The target is arsenate reductase from Gammaproteobacteria.

Target sequence: MALTVYGIKNCDSMKKTFQWLEAKGVAYQFVDFKKEPPSADAIDAWLGGVGDALVNTRGPSYRQLPDAVKAQFTGEIRIQAIIDKPTLIKRPLMVNGSTMTVGFNPDQWTTIPDLLEA

Starting minibinder sequence: GEEEHFRRVYRDFRRRMRRRVKDGGEDAMEVLDDIYDEYYGAPYVDAFFLEAEMIAYMSADDDFDVDAMMAEIEEVYRRLLREVRRAQ

Co-folded model of the target and the binder:
């Protein structure tokens, strides 16, 4: 009930995440971005928790944003861009209260004690 | 020209998606992003990869079917290739 894992179903990093958490006996809830699109308030909280790391800047969704938007990619402009293009959000996103991390990195997860707490 | 370039990009894209996703089990969106990082810049390439990214995103569900995903992406390619030809 404490840990929520956000992402999309049936991608390799998400399957590995579920397998790792289950092997460690960690209870978690999964939220699929496609089924439950994040609100502006949720995105704002995630940006506060993980910062720029939330955003995938390698793909076409980011690279094709207008140059003016990319030059000032912060605040409400950034939140709205993420709402419009959910492919911008890296996965998995793991949230436990105010503790958050993004990306598949089990070694990092074990160094964040409150992350995995029930 | 542009048509020949687009055909080369798509041929490489399809080959690498088959190898890494269909045969290798890798995440379609991660492989797509790797390929896009090598080719971005030309308008037709950018348009193709934007649509392909969304198709891959929407295809990542309980009934993921790589062949169906690739068929949808091929339809995007064929449409955009016609636009490139028309602009000449």
């Amino acid at each position: 009930m404490a840990l929520t894992v956000y992402g999309i179903k049936n991608c390799d990093s998400m399957k590995k995440t579920f397998q790792w958490l289950e092997a460690k006996g960690v209870a978690y809830q999964f939220v699929d971005f496609k089924k439950e699109p994040p609100s502006a308030d949720a995105i704002d909280a995630w940006l506060g928790g993980v910062g720029d790391a939330l955003v995938n800047t390698r793909g076409p969704s980011y690279r094709q944003l207008p140059d003016a938007v990319k030059a000032q990619f912060t605040g409400e402009i950034r939140i709205q861009a993420i709402i419009d293009k959910p492919t911008l959000i890296k996965r998995p996103l793991m949230v436990n209260g105010s503790t958050m991390t993004v990306g598949f990195n089990p070694d990092q997860w074990t160094t964040i004690p409150d992350l995995l707490e029930a | 020209g542009e048509e020949e370039h687009f055909r080369r990009v798509y041929r490489d894209f399809r080959r690498r998606m088959r190898r890494r996703v269909k045969d290798g089990g890798e995440d379609a969106m991660e492989v797509l992003d790797d390929i896009y990082d090598e080719y971005y810049g030309a308008p037709y390439v950018d348009a193709f990869f934007l649509e392909a990214e969304m198709i891959a995103y929407m295809s990542a569900d309980d009934d993921f079917d790589v062949d169906a995903m690739m068929a949808e992406i091929e339809e995007v390619y064929r449409r955009l290739l016609r636009e490139v030809r028309r602009a000449q």

Every structure here, and every gain or loss in binding, is a computed estimate rather than a measurement.

## Variant 1

The binder's Leu50 rests against target Pro60 and Gln64, while its Asp62 forms a salt bridge with target Lys9. What do the swaps L50W and D62S do to binding?

They greatly impair predicted binding, so the starting design remains the incumbent. Trp50 also reaches target Lys85, but Ser62 loses the salt bridge, and binder Glu53 loses a hydrogen bond to target Thr87. Crowding and lost charge may both contribute.

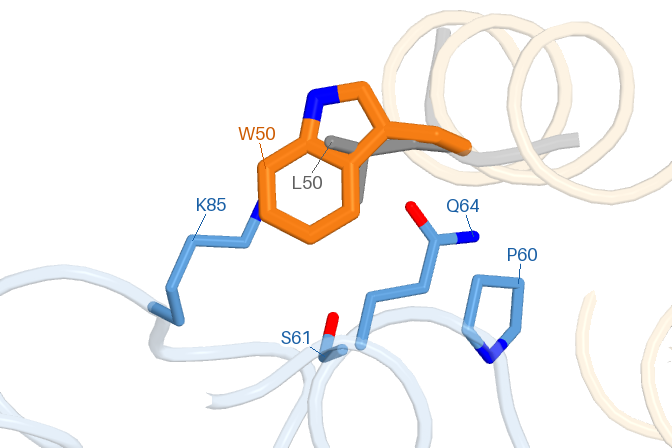
L50W near target Pro60, Gln64 and Lys85, with the old side chain gray, the new one orange and target residues blue. Throughout, dashed lines are the polar contacts of just the one model drawn; a bond that most other predictions lack is treated as absent in the text.

## Variant 2

On the binder's second helix, Glu30 grazes target Arg58 and Arg91, and Leu32 meets target Pro60. Do E30L and L32G strengthen binding?

No, predicted binding gets much weaker, and the incumbent stays. No reliable bound arrangement emerges, so the new contacts are unknown. Glycine may destabilize the helix, and removing an acid near two arginines may reduce attraction.

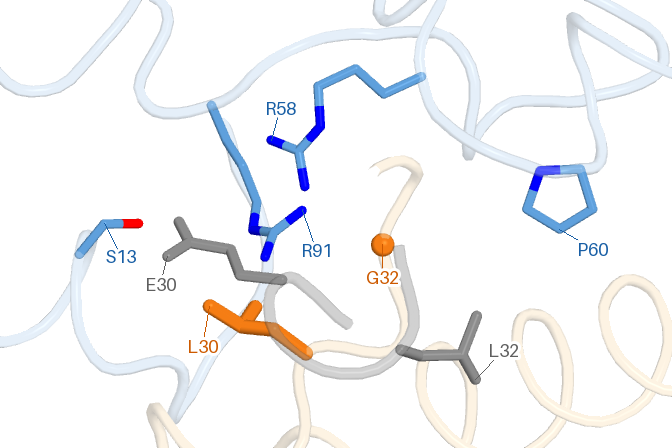
E30L and L32G, overlaid on the earlier design's pose, near target Arg58, Pro60 and Arg91.

## Variant 3

Binder Asp37 pairs with target Arg63. Glu53, on the binder's third helix, contacts target Pro60 and hydrogen-bonds to Ser61 and Thr87. How do D37E and E53Y look for binding?

Poor: modelled binding deteriorates, and both are dropped. Glu37 bridges target Arg58 and Arg63, but Tyr53 keeps only the packing. Losing the carboxylate's hydrogen bonds probably outweighs the added salt bridge.

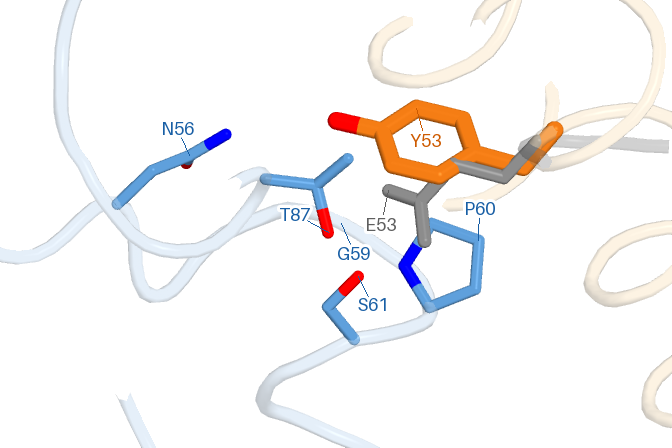
E53Y beside target Pro60, Ser61 and Thr87.

## Variant 4

The binder's loop residue Tyr40 lies against target Arg63 and hydrogen-bonds to it, while binder Asp46 contacts target Gln64. What effect do Y40G and D46R have?

They impair computed binding, leaving the incumbent in place. Arg46 preserves the packing and backbone hydrogen bond with Gln64, whereas Gly40 makes no lasting contact. The missing ring, or a new positive charge near Arg63, could be responsible.

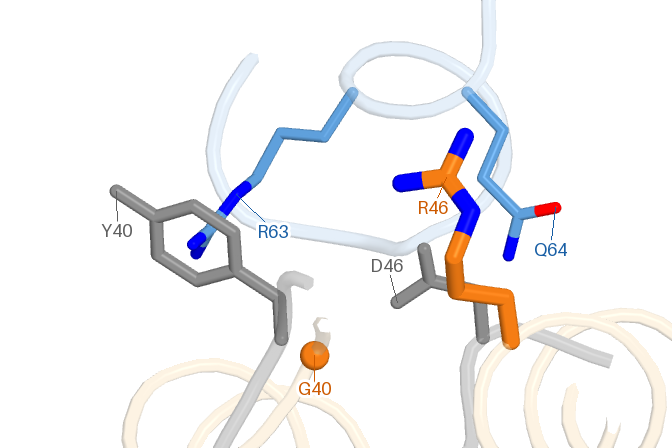
D46R and Y40G with target Arg63 and Gln64.

## Variant 5

Binder Met29 leans on target Thr87, and binder Tyr44 has no persistent target contact. Do M29S and Y44F strengthen binding?

Yes, predicted binding strengthens, and this variant becomes the incumbent. Ser29 only brushes target Arg91, and Phe44 stays out of contact. Nearby, binder Asp27 gains hydrogen bonds to the backbone of target Asp12 and Ser13, though it approaches Asp12's negative charge, and binder Tyr40 loses its hydrogen bond. The Asp27 loop may settle better, but neither swap can be credited alone.

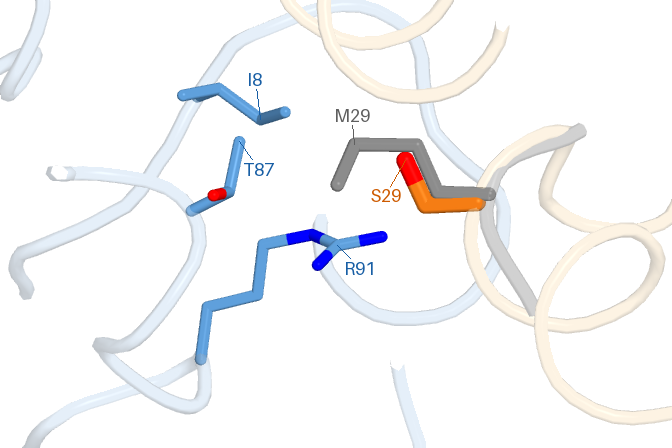
M29S near target Ile8, Thr87 and Arg91.

## Variant 6

Binder Met58 lies along target Lys34. Binder Asp61 shares a backbone hydrogen bond with target Asn10 and sits near target Asp32. How do M58E and D61S look?

Very poor: expected binding falls sharply, and neither is kept. Both positions retain their backbone hydrogen bonds, but Glu58 loses the packing against Lys34 without forming a salt bridge. Binder Asp27 also lets go of target Asp12. The lysine's hydrocarbon stem may prefer a nonpolar neighbor.

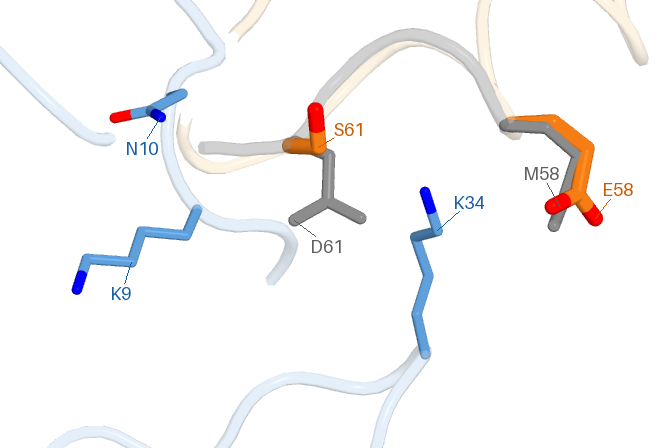
D61S and M58E beside target Lys9, Asn10 and Lys34.

## Variant 7

Arg7, on the binder's first helix, has no regular target partner, while Asp33, on its second, hydrogen-bonds to target Asn56. What do R7E and D33Y do to binding?

They enhance modelled binding, and both are carried forward. Tyr33 keeps the Asn56 bond and spreads over target Arg58, Gly59 and Pro60. Binder Asp37 and Asp61 gain salt bridges to target Arg58 and Lys35 respectively, although binder Glu53 loses its bond to Thr87. The ring's added coverage is the likeliest explanation, but Glu7, still without contacts, could help through overall charge.

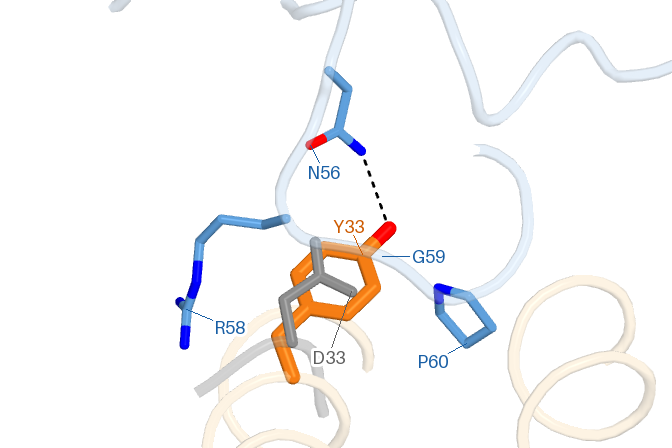
D33Y against target Asn56, Arg58, Gly59 and Pro60.

## Variant 8

Binder Asp27 hydrogen-bonds to the backbone of target Asp12 and Ser13, and binder Glu53 to both backbone and side chain of target Ser61. Do D27N and E53M strengthen binding?

No, computed binding is far weaker, and the incumbent holds. The variant cannot be placed on the target with confidence. Methionine cannot reproduce the carboxylate's hydrogen bonds, a plausible cause, though neutralizing Asp27 may matter too.

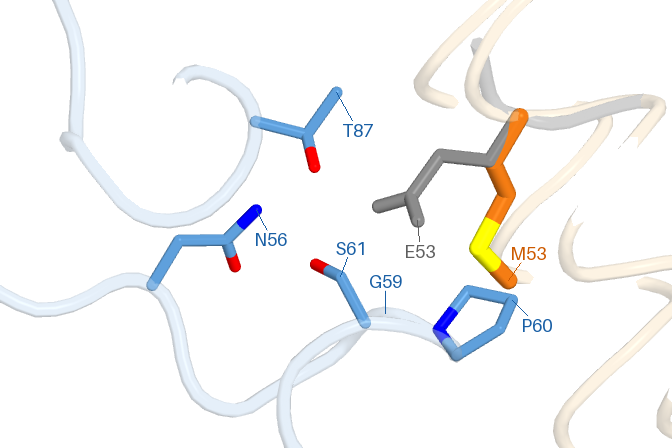
E53M, superimposed on the earlier design's pose, near target Pro60, Ser61 and Thr87.

## Variant 9

Binder Ser29 now hydrogen-bonds to target Arg91, while Val66, on the binder's fourth helix, makes no sustained target contact. How do S29M and V66F look?

Promising: predicted binding improves, giving a new incumbent. The restored Met29 only skims target Thr87 and Arg91, Phe66 finds no target partner, and three binder residues lose backbone hydrogen bonds to target Lys34 or Asn10. The contacts do not explain the gain. Phenylalanine might improve the binder's internal packing.

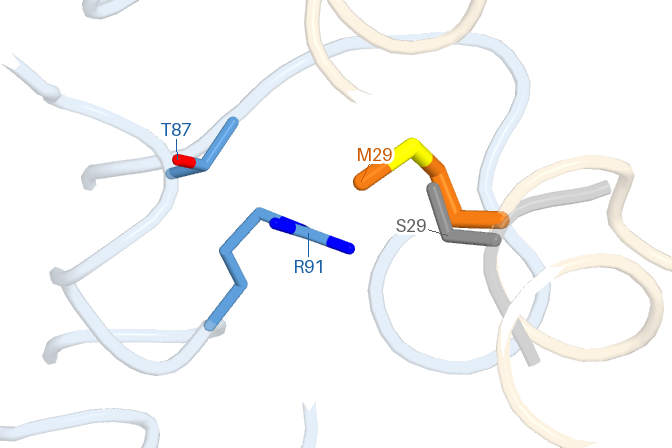
S29M beside target Thr87 and Arg91.

## Variant 10

Binder Asp27 sits against target Cys11 and bonds to the backbone of Asp12, while binder Asp37 bridges target Arg58 and Arg63. What happens to binding with D27M and D37N?

It is predicted to weaken, so both are discarded. Met27 touches target Asn10, Cys11 and Asp12 without the hydrogen bond, and Asn37 replaces the salt bridges with neutral hydrogen bonds. At least one of these acids seems worth keeping.

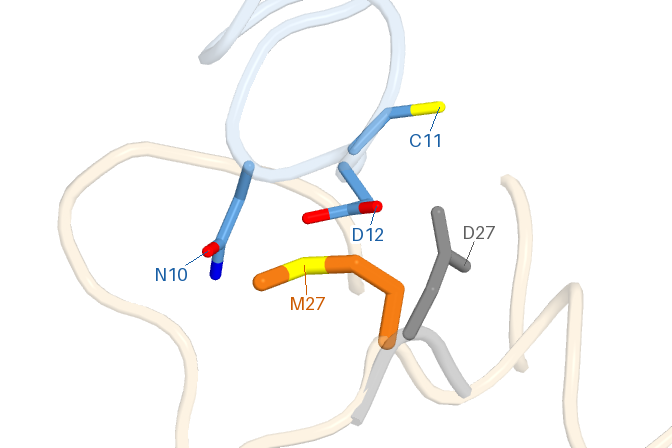
D27M near target Asn10, Cys11 and Asp12.

## Variant 11

Binder Tyr33 hydrogen-bonds to target Asn56. The binder's loop residue Ala60 nestles against target Ile8 and makes a backbone hydrogen bond with Lys34. Do Y33F and A60R strengthen binding?

No, modelled binding drops steeply, and the incumbent stands. Phe33 retains the ring's packing but lacks a hydroxyl to bond with Asn56. Arg60 loses alanine's contacts, merely grazing target Asn10 and Lys34. A long, positive side chain probably fits badly near the target's lysines, though the two effects cannot be separated.

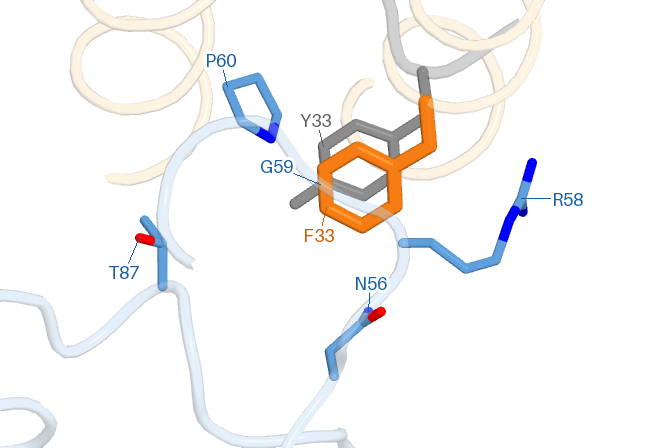
Y33F with target Asn56, Arg58, Gly59 and Pro60.

## Variant 12

Binder Leu50 now covers target Pro60 and Ser61, and binder Ala60 still meets target Ile8 and Lys34. How do L50H and A60L look?

Unfavorable: computed binding declines, and neither is adopted. Leu60 preserves alanine's contacts, and neighboring backbone hydrogen bonds return, but His50 makes only glancing contact with target Pro60, Gln64 and Lys85. Lost nonpolar packing at binder position 50 is the more likely cause.

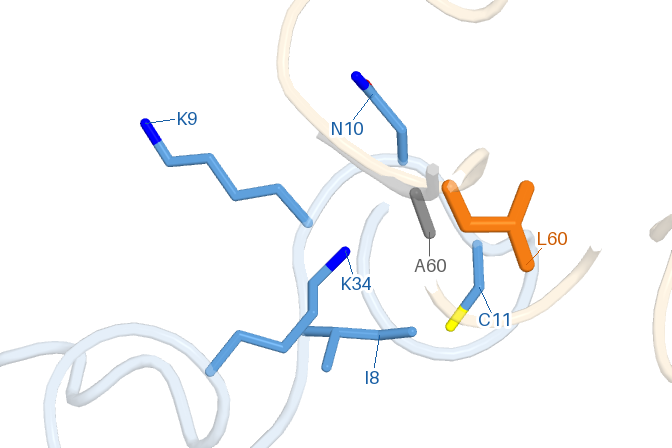
A60L near target Ile8, Asn10 and Lys34.

## Variant 13

Binder Glu53 touches target Pro60 and Thr87 while bonding to Ser61, and binder Ala60 sets its methyl group against target Ile8. What do E53V and A60G do to binding?

They severely impair predicted binding, so the incumbent is unchanged. Val53 reaches only Pro60, and Gly60 loses Ile8 and scarcely meets target Lys34. Tyrosine, methionine and valine at binder position 53 all accompany losses, which suggests that glutamate's hydrogen bonds matter, although each comes with a second swap.

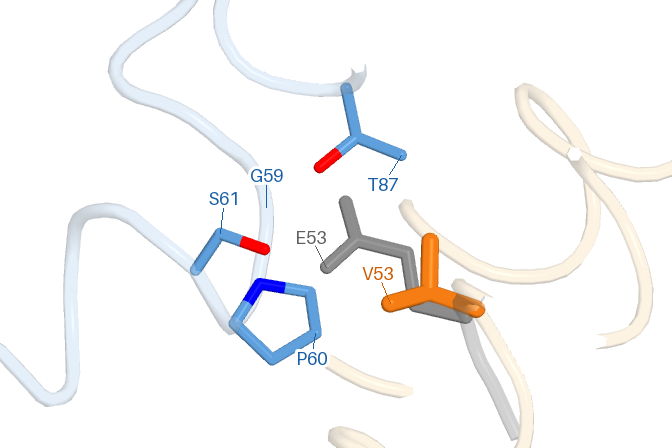
E53V beside target Pro60, Ser61 and Thr87.

## Variant 14

Binder Tyr36 lies across target Gly59, Pro60 and Arg63 and hydrogen-bonds to Gln64, which binder Ala47 lightly touches. Do Y36L and A47T strengthen binding?

No, expected binding gets weaker, and both are set aside. Leu36 keeps the packing without the hydrogen bond, and Thr47 makes no stable contact. Binder Asp46 also loses Gln64, though binder Leu50 now reaches it. Tyrosine's hydroxyl may help hold that glutamine in position.

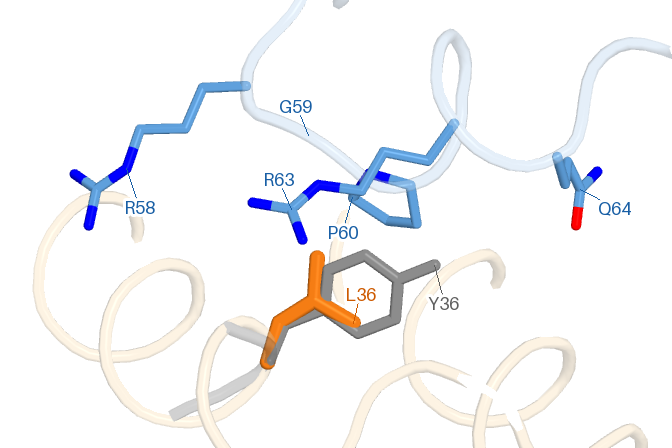
Y36L against target Gly59, Pro60, Arg63 and Gln64.

## Variant 15

Binder Met29 hardly reaches target Thr87 and Arg91, whereas binder Tyr57 fits among target Ile8, Lys34, Pro86 and Thr87. How do M29T and Y57V look?

Very poor: modelled binding deteriorates greatly, and the incumbent remains. Thr29 just brushes Arg91, and Val57 retains only Thr87. Binder Met58 and Ala60 lose their packing too. Valine is probably too short to fill the space that the aromatic ring occupies.

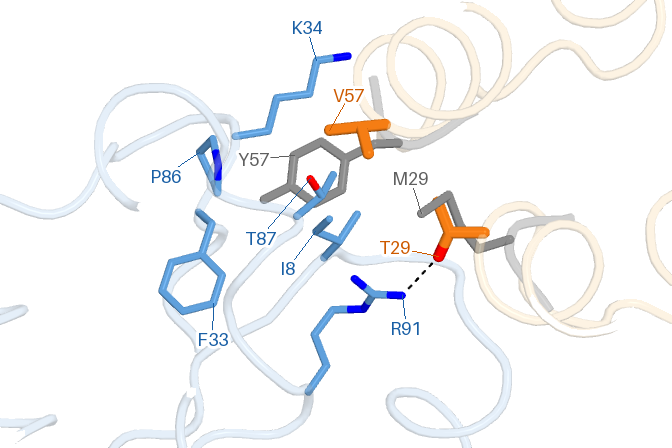
Y57V and M29T among target Ile8, Lys34, Pro86, Thr87 and Arg91.

## Variant 16

Binder Glu30 now forms a salt bridge with target Arg58, while binder Tyr33 bonds to target Asn56 and covers Arg58 through Pro60. What effect do E30Q and Y33R have?

They strongly impair computed binding and are not retained. Gln30 loses the salt bridge. Arg33 touches Asn56 and bonds to the backbone of target Thr87, but no longer covers Arg58 through Pro60. Lost packing and a more positive surface facing Arg58 could both hurt.

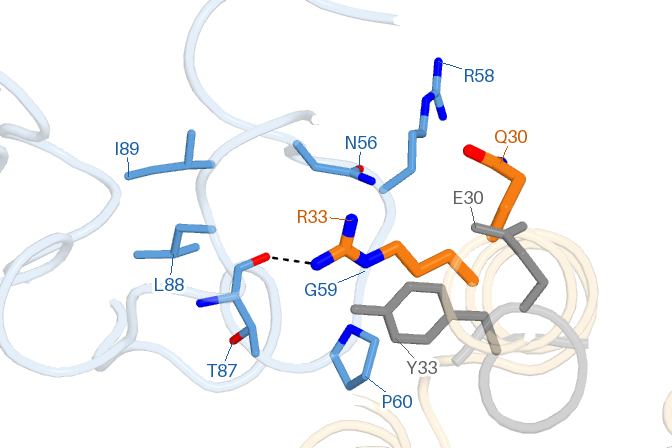
Y33R and E30Q near target Asn56, Arg58, Pro60 and Thr87.

## Variant 17

Binder Asp46 meets target Gln64 through packing and a backbone hydrogen bond, and binder Met58 rests on target Lys34. Do D46L and M58L strengthen binding?

No, predicted binding gets weaker, and the incumbent is kept. Leu46 contacts target Pro60 and Gln64, but neither it nor binder Tyr36 now hydrogen-bonds to Gln64. Leu58 only just reaches Lys34. The added nonpolar contact apparently fails to repay these losses.

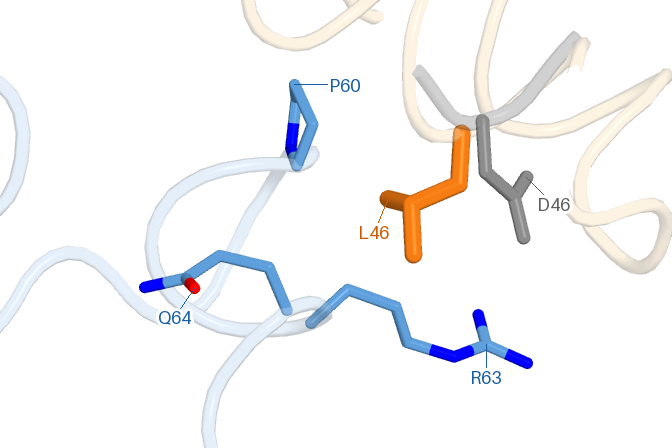
D46L beside target Pro60, Arg63 and Gln64.

## What the target wants

The best design overall is variant 9, which carries R7E, D33Y, Y44F and V66F, with position 29 returned to methionine. It is predicted to bind far better than the start, through a confidently modelled interface.

Final sequence: GEEEHFERVYRDFRRRMRRRVKDGGEDAMEVLYDIYDEYYGAPFVDAFFLEAEMIAYMSADDDFDFDAMMAEIEEVYRRLLREVRRAQ

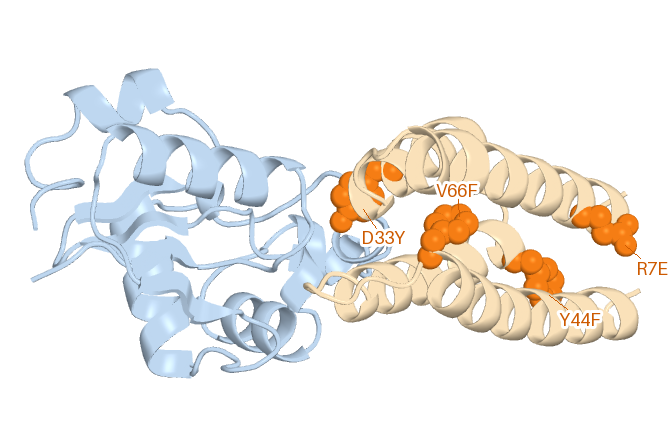
The whole final complex, with the target pale blue, the binder pale orange and side chains that differ from the start as orange spheres.

Because the swaps come in pairs, preferences at single positions are inferences. The predictions favor a binder that wraps the target's stretch from Asn56 to Gln64. Tyrosines at binder positions 33 and 36 cover target Gly59 and Pro60 while hydrogen-bonding to either end of that stretch. Binder Leu50 adds nonpolar packing, Glu53 bonds to target Ser61, and binder Tyr40 and Asp46 meet target Arg63 and Gln64.

At the patch formed by target Ile8, Lys34, Pro86 and Thr87, the predictions favor a large aromatic at binder position 57, methionine at 58 and a nonpolar side chain such as alanine at 60. They also favor acids at binder positions 30, 34 and 37 facing the target's arginines, at 61 and 62 facing its lysines, and at 27 for a hydrogen bond to its backbone.

The changes to avoid, on these predictions, are replacing binder Glu53, shrinking the interface tyrosines or removing their hydroxyls, putting glycine at contact positions, making binder position 50 bulky or polar, and bringing positive charge to this already basic face of the target.